The target is tRNA 2-thiouridine synthesizing protein E from Paucidesulfovibrio.

Target sequence: MATVEFNGKSFEVDEDGFLQSFDGWNPDWVEYVKEQEGIAEITDDHQKVIEFLQDYYKKNGIAPMVRILSKVTGFKLKQIYELFPSGPGKGACKMAGLPKPTGCV

Starting nanobody, numbered sequentially like the target: QVQLQESGGGLVQAGGSLRLTCALSERPRYINVLGWFRQPPGKEREFVASLRVYLGIEHYTDSVKGRFTISRDNAENTLYLQMNSLKTEDTAVYYCAASWLAGTRTVSEYNYWGQGTQVTVSS

All structures and outcomes here are computed by a prediction model, and real binding may differ.

## Mutant 1: positions 54 and 100

The binder's Tyr54, in CDR2, lies against the target's Asp44, Gln47, Lys48 and Glu51, while Trp100, in CDR3, rests on target Trp25, Asn26 and Pro27. What follows from mutating tyrosine 54 to leucine and tryptophan 100 to glycine?

The mutant is predicted to bind far worse than the starting design. It has no reliable placement on the target. Removing both rings probably costs too much packing, though their separate shares are unknown.

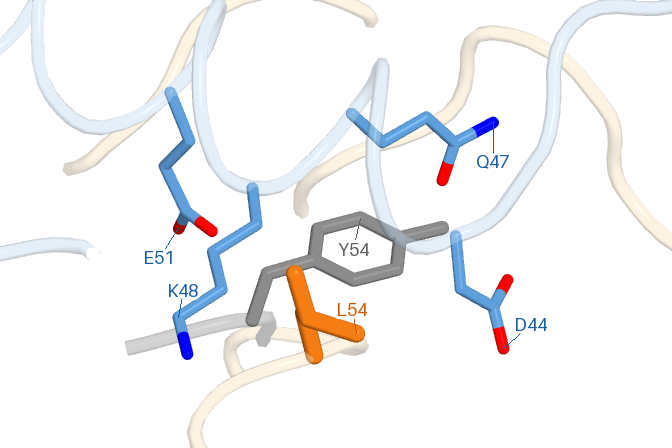
Tyrosine 54 to leucine beside target Asp44, Gln47, Lys48 and Glu51, with the old side chain gray, the new orange and the target's residues blue. Only one of the repeated predictions is pictured each time, with dashes for its possible hydrogen bonds; the text counts only contacts that most of the models share.

## Mutant 2: positions 99 and 101

In CDR3, Ser99 makes no lasting target contact, and Leu101 touches the target's Phe22 and Trp25. How do serine 99 to alanine and leucine 101 to methionine fare?

Superior by the score, the pair becomes the running best. Ala99 also lacks steady contact, while Met101 keeps both aromatic partners and reaches target Asp23. Its flexibility may help, but either mutation could be responsible.

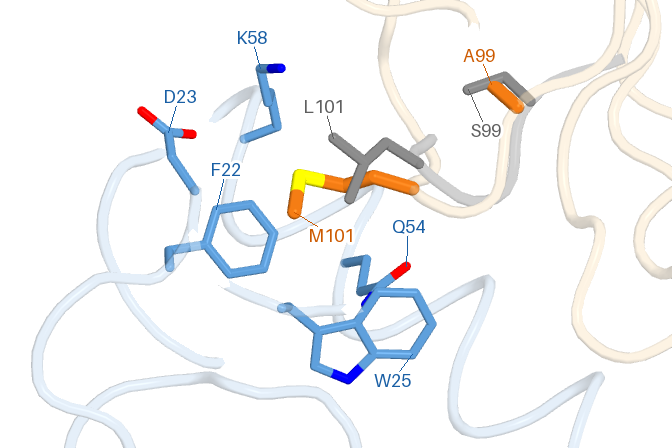
Leucine 101 to methionine and serine 99 to alanine, with target Phe22, Asp23, Trp25, Gln54 and Lys58.

## Mutant 3: position 32

The binder's Asn32, in CDR1, sits against target Glu51. What does asparagine 32 to leucine do?

It is predicted to bind better and is carried forward. Leu32 touches the same glutamate, so the contacts alone do not explain the gain. A nonpolar side chain may be easier to bury here.

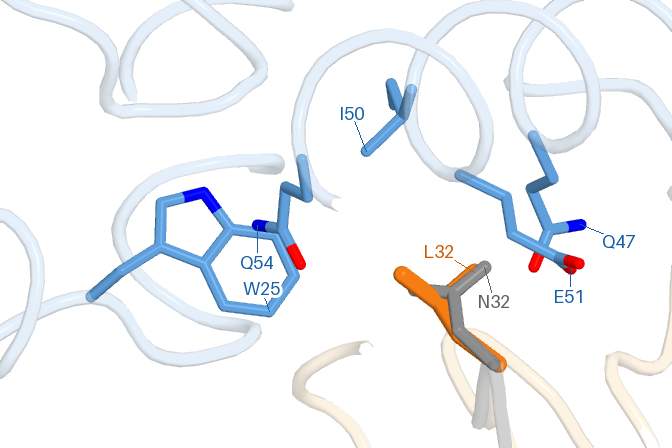
Asparagine 32 to leucine, with target Trp25, Gln47, Ile50, Glu51 and Gln54.

## Mutant 4: positions 54 and 102

The binder's Tyr54 hydrogen-bonds to target Gln47. Ala102, in CDR3, touches target Gln54 and makes backbone hydrogen bonds with it and Lys58. What about tyrosine 54 to phenylalanine with alanine 102 to tyrosine?

By the score, this is far inferior to the running best. Phe54 keeps its packing but loses the Gln47 bond. Tyr102 reaches target Phe22 but gives up the backbone bond to Lys58, and binder Met101 leaves target Trp25. The missing hydroxyl, a crowded loop or both may be at fault.

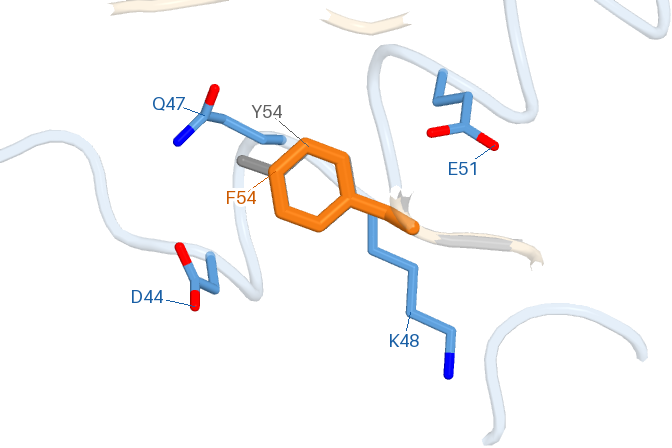
Tyrosine 54 to phenylalanine, with target Asp44, Gln47, Lys48 and Glu51.

## Mutant 5: positions 101 and 102

The binder's Met101 covers target Phe22, Asp23 and Trp25, and Ala102 bonds to Gln54 and Lys58. How do methionine 101 to serine and alanine 102 to serine compare?

Predicted binding is about the same, so the running best stays. Ser101 still touches both target rings, while Ser102 keeps the backbone bonds and adds a hydrogen bond to target Asp55. Small side chains seem tolerated, though a gain could mask a loss.

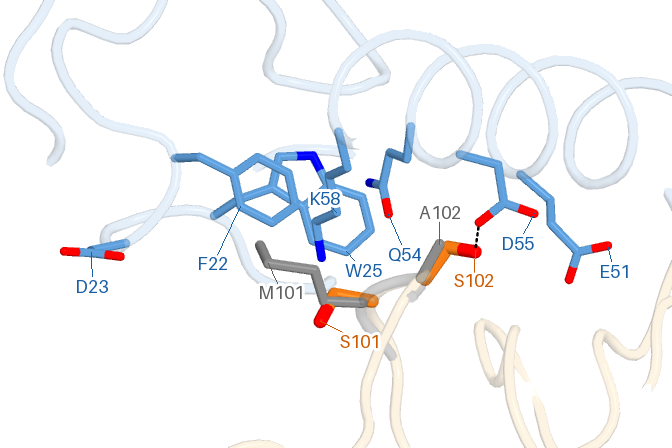
Methionine 101 to serine and alanine 102 to serine, with target Phe22, Trp25, Asp55 and Lys58 among the residues drawn.

## Mutant 6: position 102

The binder's Ala102 holds its backbone against target Gln54 and Lys58. What happens with alanine 102 to phenylalanine alone?

The mutant is far inferior by the score. Like tyrosine, Phe102 gains target Phe22 and loses the backbone bond to Lys58. Bulk probably displaces the loop, which could also account for mutant 4.

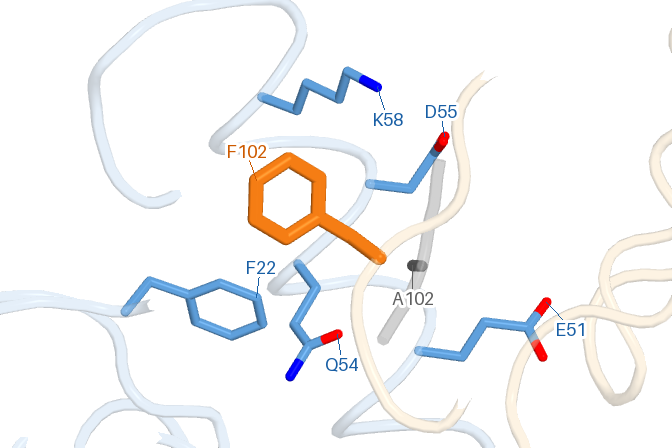
Alanine 102 to phenylalanine, with target Phe22, Glu51, Gln54, Asp55 and Lys58.

## Mutant 7: positions 32, 52 and 100

The binder's Leu32 and CDR2 Arg52 touch target Glu51, Arg52 forms a salt bridge with Asp55, and Trp100 covers Trp25 through Pro27. What results from leucine 32 to asparagine, arginine 52 to serine and tryptophan 100 to glycine?

This combination is predicted to bind worse. Asn32 and Gly100 only graze the target, while Ser52 hydrogen-bonds to Glu51. Lost packing at 32 and 100 is a plausible cause.

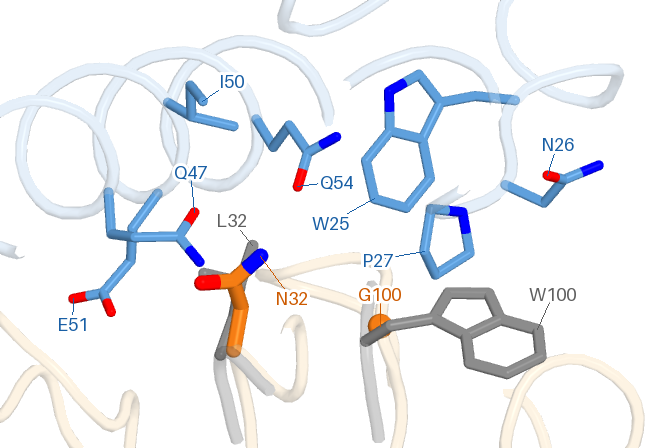
Tryptophan 100 to glycine and leucine 32 to asparagine, with target Trp25, Pro27 and Glu51 among the residues drawn.

## Mutant 8: positions 30, 52 and 100

The binder's Tyr30, in CDR1, lies on target Pro27, Val30, Glu31 and Ile42. Arg52 pairs with target Asp55, and Trp100 also meets Pro27. How do tyrosine 30 to serine, arginine 52 to histidine and tryptophan 100 to leucine perform?

The score marks them as far inferior, and the model finds no dependable complex. Stripping both rings from around target Pro27 may be why, but no mutation is isolated.

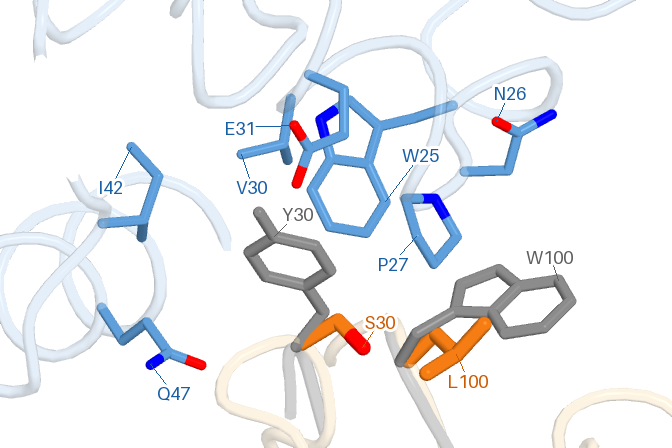
Tyrosine 30 to serine and tryptophan 100 to leucine, overlaid on the earlier design's pose near target Trp25, Pro27, Glu31 and Ile42.

## Mutant 9: position 54

The binder's Tyr54 spans target Asp44, Gln47, Lys48 and Glu51. What does tyrosine 54 to histidine change?

The score is essentially level, and tyrosine stays. His54 preserves the packing and the hydrogen bonds to Gln47 and Glu51, suggesting that another flat, polar ring can serve.

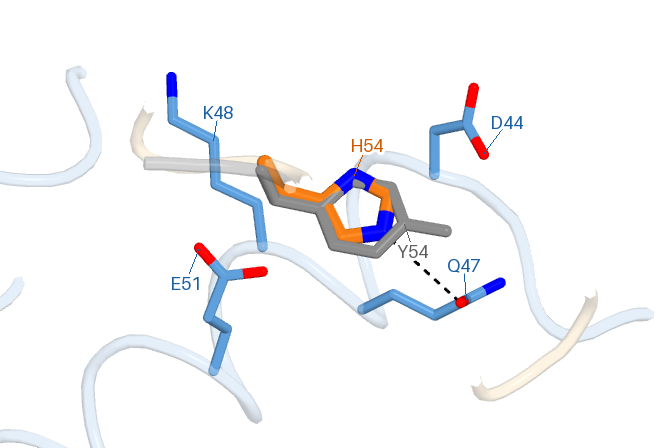
Tyrosine 54 to histidine, with target Asp44, Gln47, Lys48 and Glu51.

## Mutant 10: positions 32 and 100

The binder's Leu32 rests on target Glu51, and Trp100 on Trp25 through Pro27. What if leucine 32 to asparagine and tryptophan 100 to glycine are made with Arg52 left in place?

The pair is predicted to bind far worse. Asn32 still meets Glu51, but Gly100 only brushes the target, probably leaving too little packing. Mutant 7 fell less, hinting that its Ser52 helped.

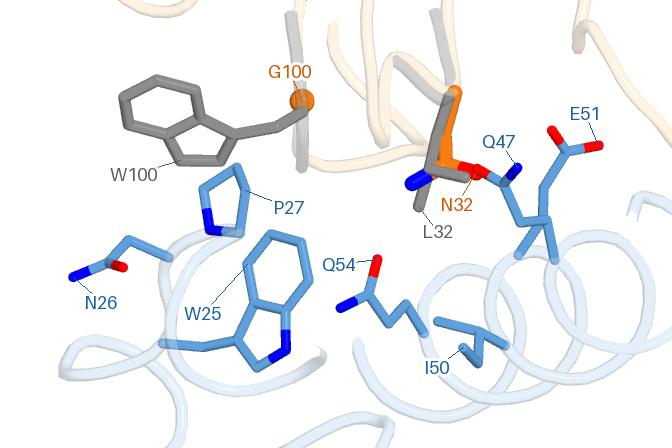
Leucine 32 to asparagine and tryptophan 100 to glycine, with target Trp25, Pro27 and Glu51 among the residues drawn.

## Mutant 11: position 32

The binder's Leu32 adjoins the target's acidic Glu51. How does leucine 32 to lysine fare?

It is far inferior by the score, with no trustworthy binding arrangement. Despite the opposite charge nearby, burying lysine here is probably too costly.

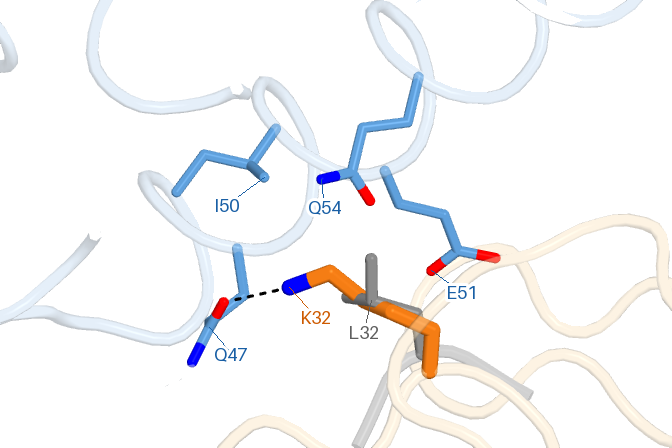
Leucine 32 to lysine, with target Gln47, Ile50, Glu51 and Gln54.

## Mutant 12: positions 32 and 54

The binder's Leu32 and Tyr54 both touch target Glu51, and Tyr54 also meets Asp44. What comes of leucine 32 to asparagine with tyrosine 54 to aspartate?

This mutant is predicted to bind far worse, and its position is uncertain. Besides the loss of leucine's advantage, aspartate removes a ring and may repel the two target acids.

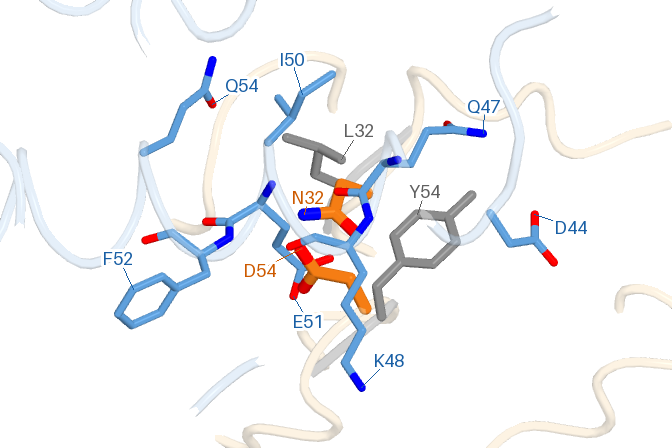
Tyrosine 54 to aspartate and leucine 32 to asparagine, overlaid on the earlier design's pose near target Asp44, Gln47, Lys48 and Glu51.

## Mutant 13: position 102

The binder's Ala102 bonds through its backbone to target Gln54 and Lys58. What is the effect of alanine 102 to arginine?

The result is far inferior by the score. Arg102 reaches target Asp23 and keeps the Lys58 bond but loses Gln54. As with the aromatic replacements, size is the likely problem.

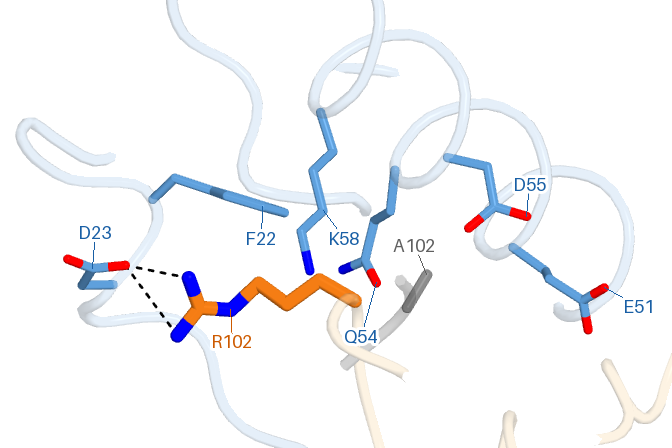
Alanine 102 to arginine, with target Phe22, Asp23, Glu51, Gln54, Asp55 and Lys58.

## Mutant 14: position 52

The binder's Arg52 leans on target Glu51 and forms a salt bridge with Asp55. What does arginine 52 to serine do alone?

It is predicted to bind better and becomes the running best. Ser52 trades the salt bridge for a hydrogen bond to Glu51. Binder Leu32 now reaches target Ile50, Tyr54 bonds to Asp44, and Leu55 meets Val72. The shorter side chain seems to let the loops settle closer.

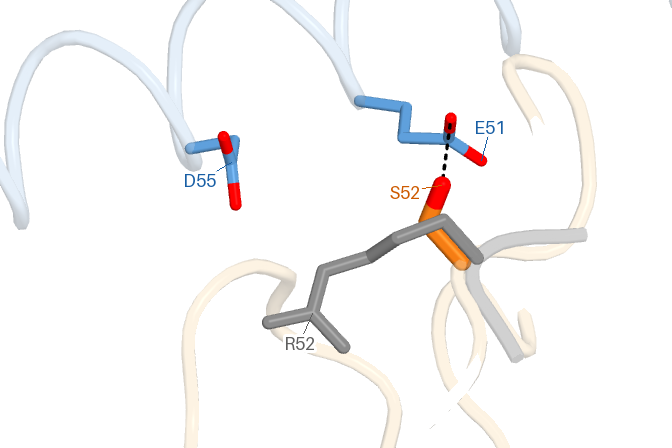
Arginine 52 to serine, with target Glu51 and Asp55.

## Mutant 15: positions 33, 100 and 106

The binder's Val33 (CDR1) and Thr106 (CDR3) have no persistent target contacts, while Trp100 covers target Trp25 through Pro27. How do valine 33 to glutamate, tryptophan 100 to phenylalanine and threonine 106 to arginine compare?

The trio is superior by the score, and all are kept. Phe100 retains only Pro27, Arg106 makes no steady contact, and Glu33 sits near the like-charged target Asp55. Binder His59 gains a hydrogen bond to Asp55 and Met101 reaches target Lys58, but these mixed changes do not clearly explain the gain.

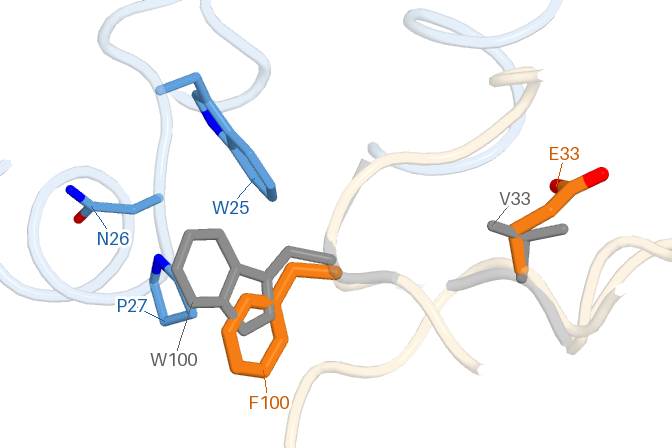
Tryptophan 100 to phenylalanine and valine 33 to glutamate, with target Trp25, Asn26 and Pro27.

## Mutant 16: position 55

The binder's Leu55, in CDR2, touches target Lys48, Phe52 and Val72 and makes a backbone hydrogen bond to Glu51. What about leucine 55 to valine?

Predicted binding hardly changes, and leucine stays. Val55 keeps Lys48 and the backbone bond but loses Phe52 and Val72, so those contacts appear to add little.

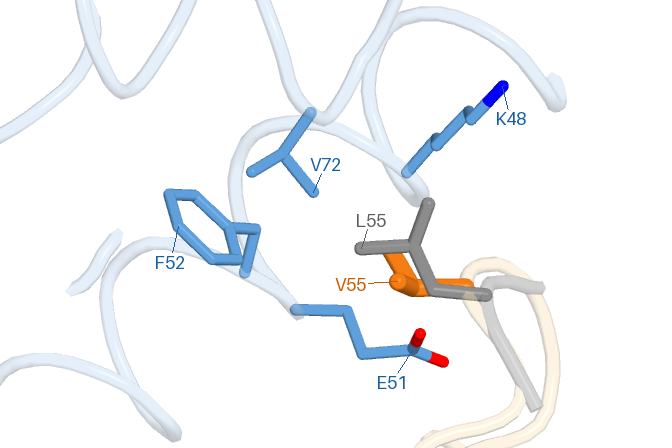
Leucine 55 to valine, with target Lys48, Glu51, Phe52 and Val72.

## What the predictions favor

The best design is mutant 15, which carries the mutations of mutants 2, 3 and 14 and is predicted to bind far better than the start.

Final sequence: QVQLQESGGGLVQAGGSLRLTCALSERPRYILELGWFRQPPGKEREFVASLSVYLGIEHYTDSVKGRFTISRDNAENTLYLQMNSLKTEDTAVYYCAAAFMAGTRRVSEYNYWGQGTQVTVSS

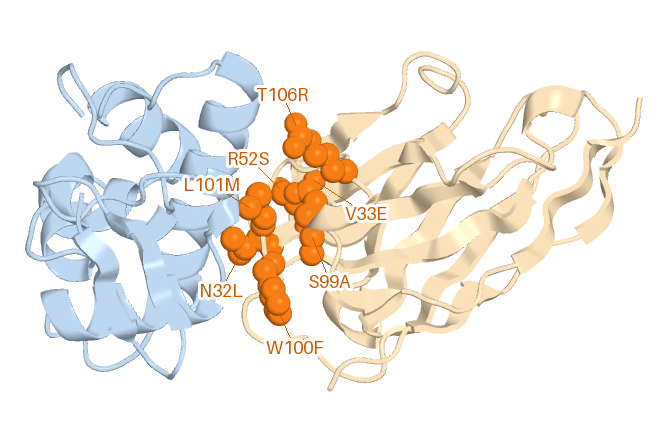
The final complex, with the target pale blue, the binder pale orange and side chains that differ from the start as orange spheres.

The predictions favor a close fit to the target helix around Glu51. That calls for nonpolar leucine at binder position 32, small serine at 52, and a polar ring, tyrosine or histidine, at 54, with the backbone of 53 to 55 bonding to Glu51. Position 102 does best with alanine, or possibly serine, beside target Gln54, while 55 and 101 seem more forgiving.

Rings at binder positions 30 and 100 cover target Pro27 and look worth keeping, though neither is tested alone. The binder's Arg27, Arg29 and Glu109 form salt bridges with target Asp44, Glu31 and Lys58, and their importance is untested.

The predictions disfavor bulk at 102 and lysine at 32 and, on evidence from combinations only, glycine at 100 and leucine or aspartate at 54. On this acidic surface, fit appears to matter more than added positive charge.